Variants of a minibinder against plaice glutathione S-transferase A

The target was the GST N-terminal domain of glutathione S-transferase A from Pleuronectes platessa.

Target sequence: KDMTLLWGSGSPPCWRVMIVLEEKNLQAYNSKLLSFEKGEHKSAEVMSMNPRGQLPSFKHGSKVLNESYAACMYLESQFKSQG

Starting binder sequence: SSLREQIRRFPEKNPEFRLLYEVFRRTARRARKAVAAGGEELKKAAAVEIAKDIREYARRMEEEFGLARLGRENAALMADILSFKLGVPVRLNQ

Structure prediction before any mutation:
Amino acid sequence: KDMTLLWGSGSPPCWRVMIVLEEKNLQAYNSKLLSFEKGEHKSAEVMSMNPRGQLPSFKHGSKVLNESYAACMYLESQFKSQG
Amino acid sequence: SSLREQIRRFPEKNPEFRLLYEVFRRTARRARKAVAAGGEELKKAAAVEIAKDIREYARRMEEEFGLARLGRENAALMADILSFKLGVPVRLNQ
Repeated sequence: KDMTLLWGSGSPPCWRVMIVLEEKNLQAYNSKLLSFEKGEHKSAEVMSMNPRGQLPSFKHGSKVLNESYAACMYLESQFKSQG
Repeated sequence: SSLREQIRRFPEKNPEFRLLYEVFRRTARRARKAVAAGGEELKKAAAVEIAKDIREYARRMEEEFGLARLGRENAALMADILSFKLGVPVRLNQ
């Protein structure tokens, strides 16, 4: 619900966020796999959320979290009773 | 659905990721059980066992994969997540 994750394959910081989402059984979000090889992490969409063009970039409503540790703790605090 | 399948697929292609996934699932499950059962002593006991598992995770990252720095970063993150989940500290440097 009103959540977007921009992520890239083979990226440990992205894995951290994905594992937390999976453990909390949060499946109703917009997941967008981007290609590092094609430079999609520097796309306008990524840059609009994270000016440094780094993944993961996580959005929940108006909240944007561009660092994996912060996103993980946010998810834990916001969905504490789920997993 | 597709994300869940990719998470499962990535651990098999990246054994260090599989290790993180398995350890986090095990420790998170232990924390949930302790919270559900209630009682401060059960939570403290779970925290001790979780800390042991996370320390072992960090050792395996270094020994098996040569990824000591990544292992320490992930261990610290897991400890913080599980401390929050439990409501008692999971302490790695005791």

All structures described here, and all gains, losses and neutral effects, were estimated by computation rather than measured.

Swapping Asn14Tyr into the starting design, the initial reference, was predicted to give an about equally good binder. In a binder loop, Asn14 had rested against target Trp15. The tyrosine kept that contact, reached target Gly10 and hydrogen-bonded to target Ser9. These additions brought no clear benefit, and the mutation was not kept.

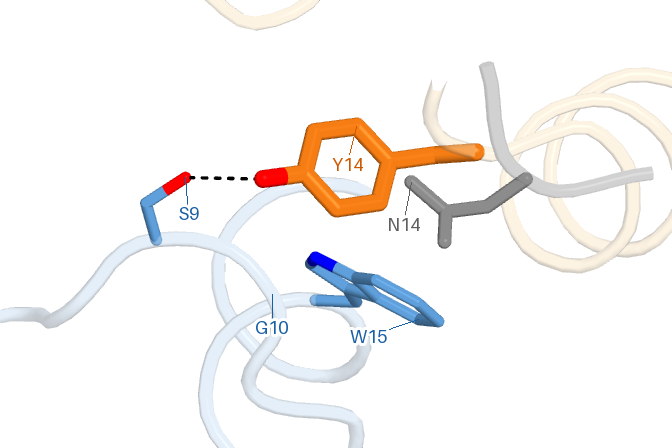
Asn14Tyr near target Ser9, Gly10 and Trp15, with the old side chain in gray, the new one in orange and target residues in blue. In every panel, a dashed line is a polar contact in that particular model; the discussion ignores those that don't recur across predictions.

In the model, Phe10Trp with Phe24Ile appeared to make binding far worse. Phe10 in binder helix 1 had touched target Trp7, while Phe24 in helix 2 had covered target Ile19, Val20 and Glu23. The mutant could not be placed reliably on the target and was dropped. Either the bulkier indole or the loss of a ring over the hydrophobic patch could have been responsible.

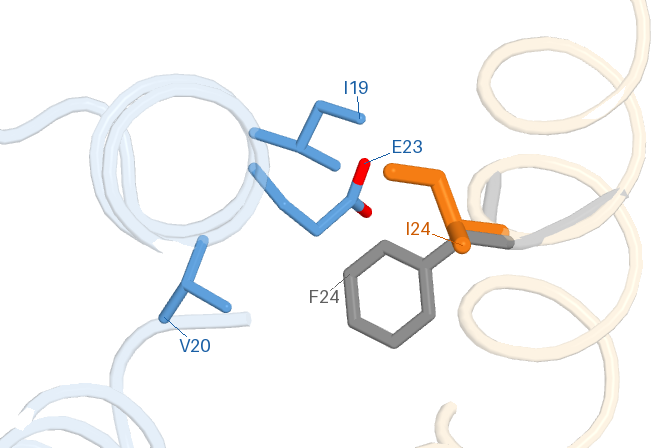
Phe24Ile overlaid on the reference pose, with target Ile19, Val20 and Glu23.

The computed effect of Glu16Thr with Leu20Lys, both in binder helix 2, was a large decrease in binding. Glu16 had only grazed target Trp15, whereas Leu20 had lain against target Ile19. No dependable complex emerged, and the reference stood. A charge in place of a hydrophobic contact was a plausible cause, although the two mutations were not separated.

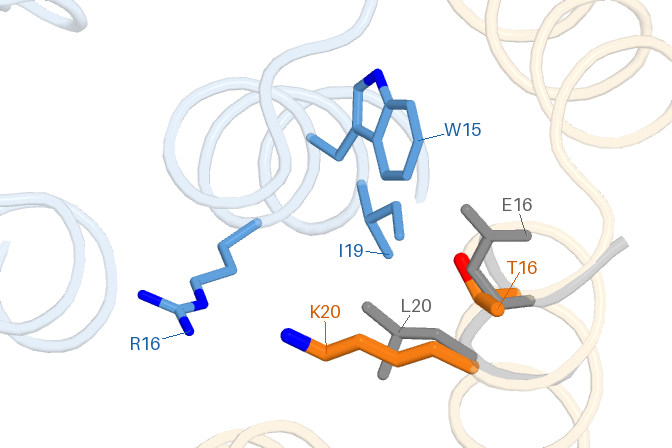
Leu20Lys and Glu16Thr superimposed on the reference pose, beside target Trp15, Arg16 and Ile19.

The Lys85His change was predicted to hurt binding severely. Lys85 in binder helix 4 had formed a salt bridge with target Glu76 and a hydrogen bond to the backbone of target Gly83, despite the nearby positive charge of target Lys24. The mutant's position was uncertain, and it was set aside. Histidine, shorter and mostly uncharged, probably could not replace those interactions.

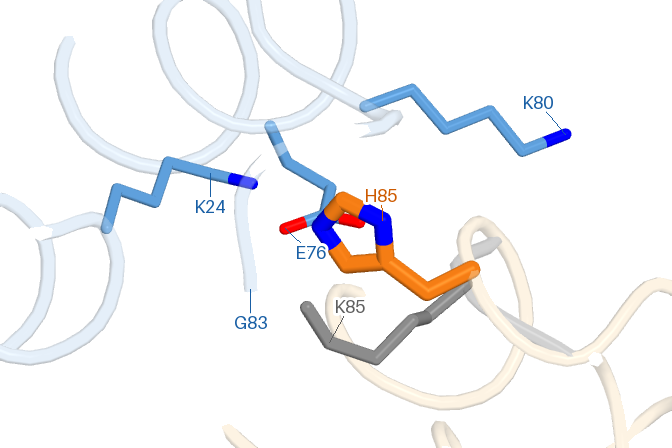
Lys85His overlaid on the reference pose, with target Lys24, Glu76, Lys80 and Gly83.

Introducing Leu70Tyr and Ile81Trp into helix 4 was expected to produce a far weaker binder. Binder Leu70 had contacted target Pro12, and binder Ile81 had contacted target Glu76. One or both of the larger rings may have crowded the interface, but without a trustworthy bound structure this remained conjecture. Neither was retained.

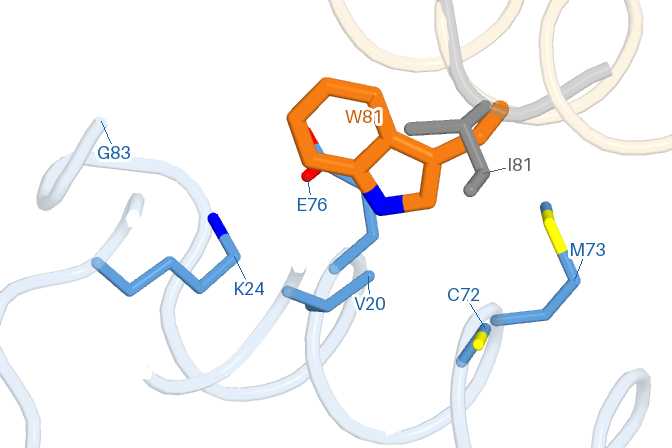
Ile81Trp laid onto the reference pose, among target Val20, Lys24, Cys72, Met73, Glu76 and Gly83.

As modelled, Leu77Ala with Lys85Asn left the binder much worse at binding the target. Leu77 in binder helix 4 had nestled against target Arg16, Tyr69 and Cys72. The mutant had no well-defined binding mode and was discarded. Alanine presumably left that space underfilled, while asparagine lacked the charge to form a salt bridge with target Glu76.

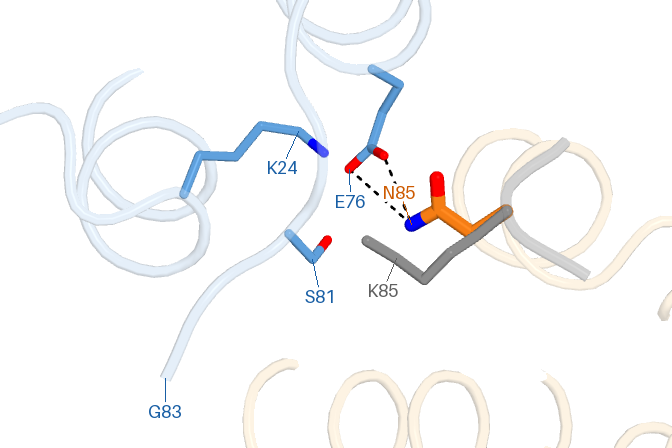
Lys85Asn with target Lys24, Glu76, Ser81 and Gly83.

For Ile7Leu with Asp80Phe, the predicted change in binding was a decrease. Ile7 in binder helix 1 had leaned on target Glu22, and Asp80 in helix 4 had hydrogen-bonded to target Tyr69. Phenylalanine cannot make that bond, but the mutant's placement was too uncertain to assign the loss to either mutation. The reference was unchanged.

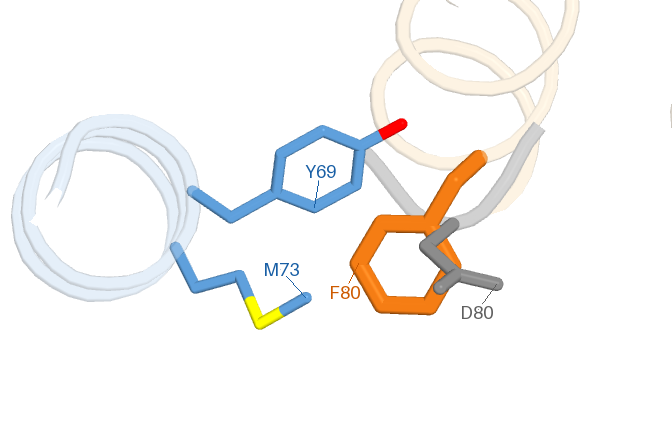
Asp80Phe beside target Tyr69 and Met73.

The combination of Phe17Leu and Phe84Pro greatly reduced predicted binding. Phe17 in binder helix 2 had spanned target Trp15 and Ile19, and Phe84 in helix 4 had covered target Met73, Glu76, Ser77 and Lys80. No reliable pose was found, and the pair was dropped. Proline may have distorted the helix, and the smaller leucine may also have given up useful packing.

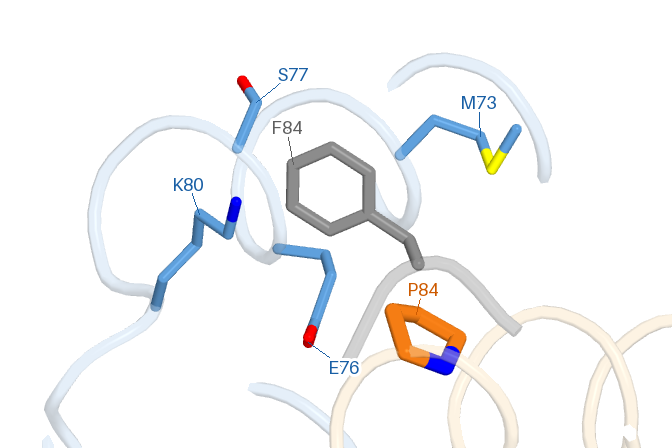
Phe84Pro with target Met73, Glu76, Ser77 and Lys80.

Swapping in Asn74Tyr was predicted to leave a much weaker binder. Asn74 in binder helix 4 had hydrogen-bonded to target Arg16. The mutant could not be positioned with confidence, possibly because a large ring did not fit where a compact amide had met the arginine. The asparagine was retained.

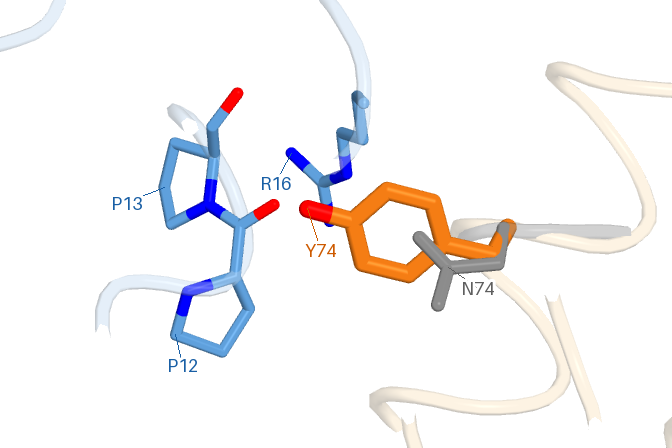
Asn74Tyr superimposed on the reference pose, near target Pro12, Pro13 and Arg16.

In the model, Phe84Leu appeared to make the binder better at binding the target. The leucine preserved contacts with target Met73, Glu76 and Ser77, while packing against target Lys80 gave way to a hydrogen bond from the binder backbone. Binder Asp80 also gained contact with target Met73. The smaller hydrophobic side chain may have let helix 4 settle more comfortably. This mutant became the reference.

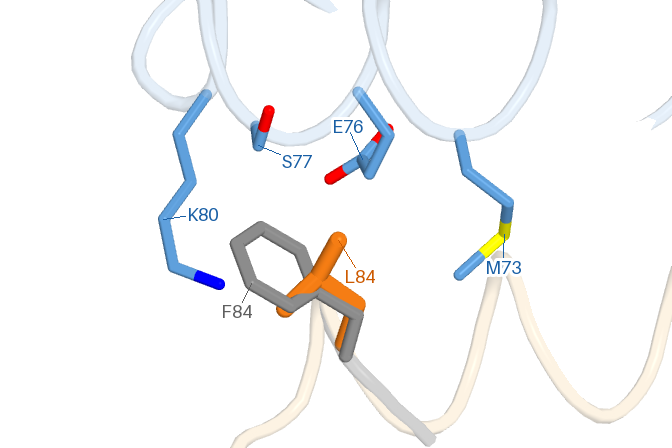
Phe84Leu with target Met73, Glu76, Ser77 and Lys80.

The computed effect of Phe10Glu with Leu77Phe was an increase in binding. Binder Phe10 had only brushed target Trp7 and Ser9 in the reference. Glu10 lay against target Trp7, Ser9 and Trp15 and hydrogen-bonded to Ser9, Trp15 and the backbone of target Gly10, a cluster of donors well suited to a carboxylate. Binder Phe77 kept the leucine's contacts with target Arg16, Tyr69 and Cys72 and added a hydrogen bond from its backbone to Tyr69.

Among the changes elsewhere, binder Gln6 gained hydrogen bonds to target Trp7 and Ser31, while binder Asp80 and Ile81 lost contact with target Met73 and Glu76, respectively. The new polar network and the larger ring could each have contributed. Both mutations joined Leu84 in the new reference.

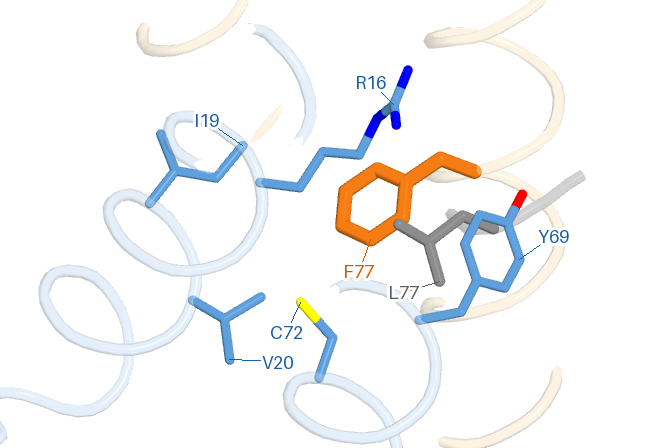
Leu77Phe among target Arg16, Ile19, Val20, Tyr69 and Cys72.

The Glu16Lys and Leu20Lys changes together were predicted to hurt binding severely. In the reference, binder Glu16 had touched target Trp15, and binder Leu20 had touched target Trp15 and Ile19. Lys16 made no lasting contact, and Lys20 sat close to the like charge of target Arg16. Hydrogen bonds from binder Glu10 to target Gly10 and from binder Asn14 to target Ser9 were also lost. Repulsion and lost hydrophobic packing would fit both mutants carrying Lys20, although each was also altered at position 16. The pair was not kept.

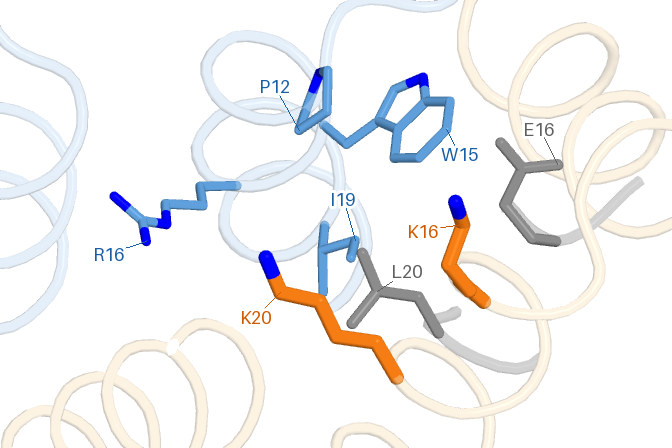
Leu20Lys and Glu16Lys with target Pro12, Trp15, Arg16 and Ile19.

Introducing Leu20Met and Leu84His was expected to give a weaker binder. The methionine retained contact with target Trp15 and Ile19 and reached target Arg16. The histidine stayed against target Met73 and Glu76 and hydrogen-bonded to target Ser77, but the backbone bond to target Lys80 disappeared, as did the bond from binder Gln6 to target Ser31. These mixed changes did not clearly explain the decline. The reference stood.

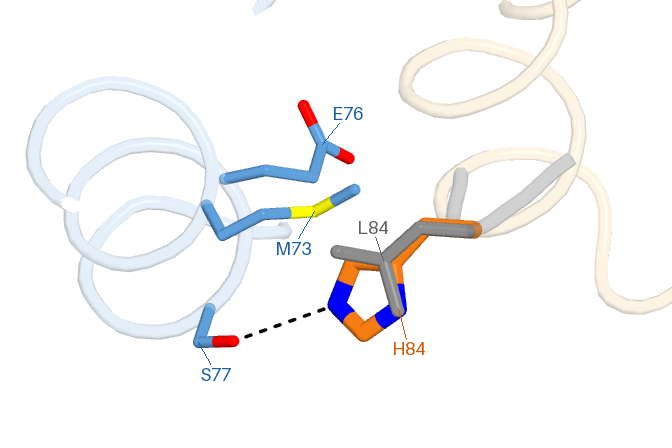
Leu84His beside target Met73, Glu76 and Ser77.

As modelled, Asp80Met left binding about the same. The methionine gave up the hydrogen bond to target Tyr69 but lay against both that ring and target Met73, while binder Leu84 lost contact with target Glu76. Added hydrophobic packing may have offset the losses. The aspartate remained in the reference.

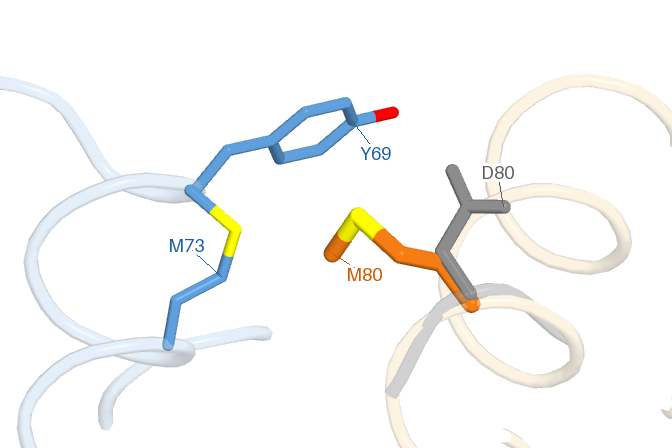
Asp80Met beside target Tyr69 and Met73.

For Glu16Trp with Arg25Lys, both in binder helix 2, the predicted change in binding was a large decrease. The new tryptophan did not maintain the glutamate's contact with target Trp15, and the lysine, like the arginine, only skimmed target Glu23. Binder Leu20 also lost contact with target Trp15, and binder Gln6 and Asn14 lost their hydrogen bonds to target Trp7 and Ser9, respectively. This suggested a wider disturbance around the target's tryptophans, though neither mutation was tested alone. Both were discarded.

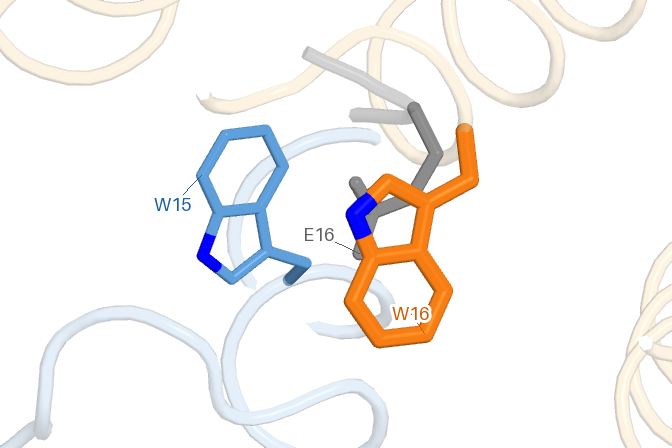
Glu16Trp with target Trp15.

The Phe24Val change sharply reduced predicted binding. The phenylalanine had extended across target Ile19, Val20 and Glu23, whereas valine reached only Ile19. The salt bridge between binder Lys85 and target Glu76 was lost as well. A short, branched side chain seemed unable to fill this site, consistent with the earlier mutant containing Phe24Ile. The phenylalanine was retained.

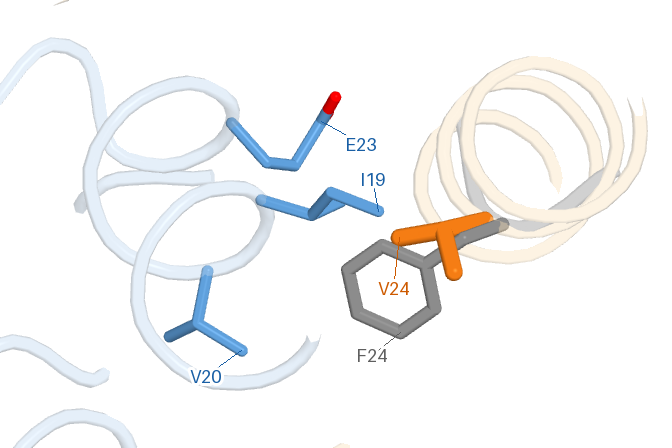
Phe24Val with target Ile19, Val20 and Glu23.

Swapping in Ile81Tyr and Leu84Phe was predicted to give a stronger binder. Binder Ile81 had contacted target Cys72 and Met73 in the reference. The tyrosine kept both, extended to target Val20 and Glu76, and hydrogen-bonded to Glu76. The restored Phe84 lay against target Met73 and Glu76 without the backbone bond to target Lys80. In helix 2, binder Arg25 gained contact with target Ile19 and a salt bridge with target Glu23, which binder Phe24 and Ala28 no longer touched. Because leucine had earlier been favored over phenylalanine at position 84, the tyrosine was the likelier source of the gain, but it was not tested alone. This mutant became the reference.

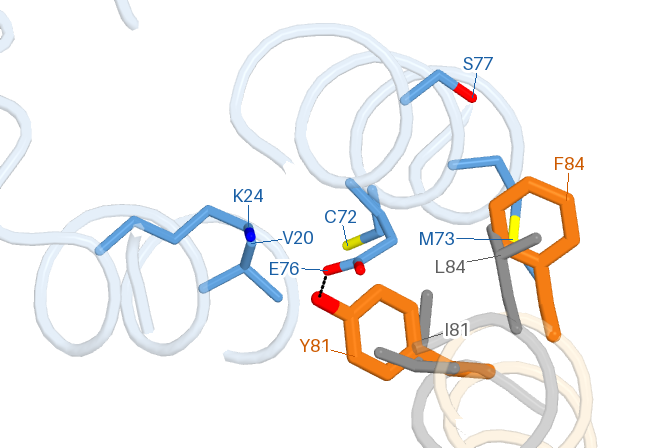
Ile81Tyr and Leu84Phe among target Val20, Lys24, Cys72, Met73, Glu76 and Ser77.

In the model, Phe17Trp with Phe24Trp appeared to make binding worse. Binder Trp17 still met target Trp15 and Ile19, and binder Trp24 added target Arg16 to its contacts with target Ile19 and Val20. Binder Phe77 gained contact with target Ser68, but binder Arg25 and Arg29 lost their packing against target Ile19 and Glu23, respectively. The bulkier rings may have displaced that part of helix 2. Neither was adopted.

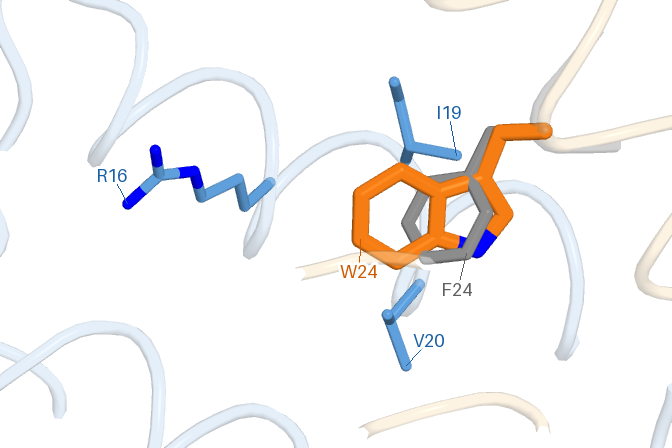
Phe24Trp with target Arg16, Ile19 and Val20.

The best design overall carried Phe10Glu, Leu77Phe and Ile81Tyr, with position 84 back at its original phenylalanine. It was predicted to bind far better than the starting design, and its interface was modelled with confidence.

Final binder sequence: SSLREQIRREPEKNPEFRLLYEVFRRTARRARKAVAAGGEELKKAAAVEIAKDIREYARRMEEEFGLARLGRENAAFMADYLSFKLGVPVRLNQ

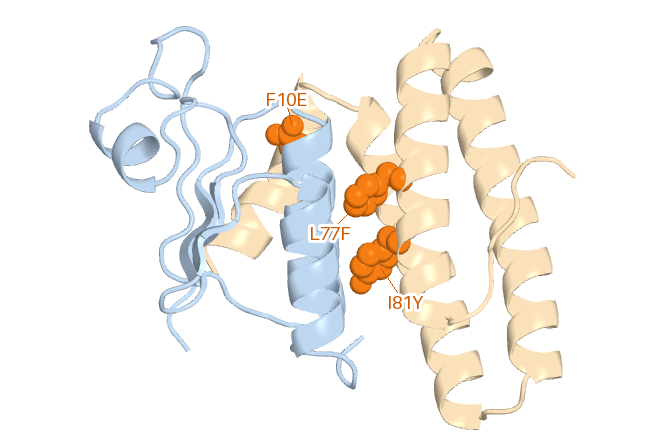
The final complex, with the target in pale blue, the binder in pale orange and the side chains that differ from the start as orange spheres.

Taken together, the predictions favored a binder with hydrophobic side chains of suitable size over target Trp15, Ile19 and Val20, supplied by Phe17, Leu20 and Phe24 in helix 2. In binder helix 4, they favored designs with Phe77 against target Arg16, Tyr69 and Cys72, and with Tyr81 reaching target Val20, Cys72 and Met73 while hydrogen-bonding to target Glu76. Binder position 84 suited leucine or phenylalanine over target Met73, with leucine ahead in the only direct comparison. Around this core, the preferred design placed a carboxylate at position 10 among the donors of target Ser9, Gly10 and Trp15, a compact amide at 74 beside target Arg16, arginines at 25 and 29 opposite target Glu23, and a lysine at 85 paired with target Glu76. Tyrosine at binder position 14 and methionine at 80 were tolerated without clear benefit.

The predictions argued most directly against shrinking binder Phe24 to valine, enlarging Asn74 to tyrosine and replacing Lys85 with histidine. With less certainty, because these mutations came in pairs, they also disfavored lysine at binder position 20 near target Arg16, replacement of binder Glu16, proline or histidine at 84, and tryptophan at 10, 17, 24 or 81.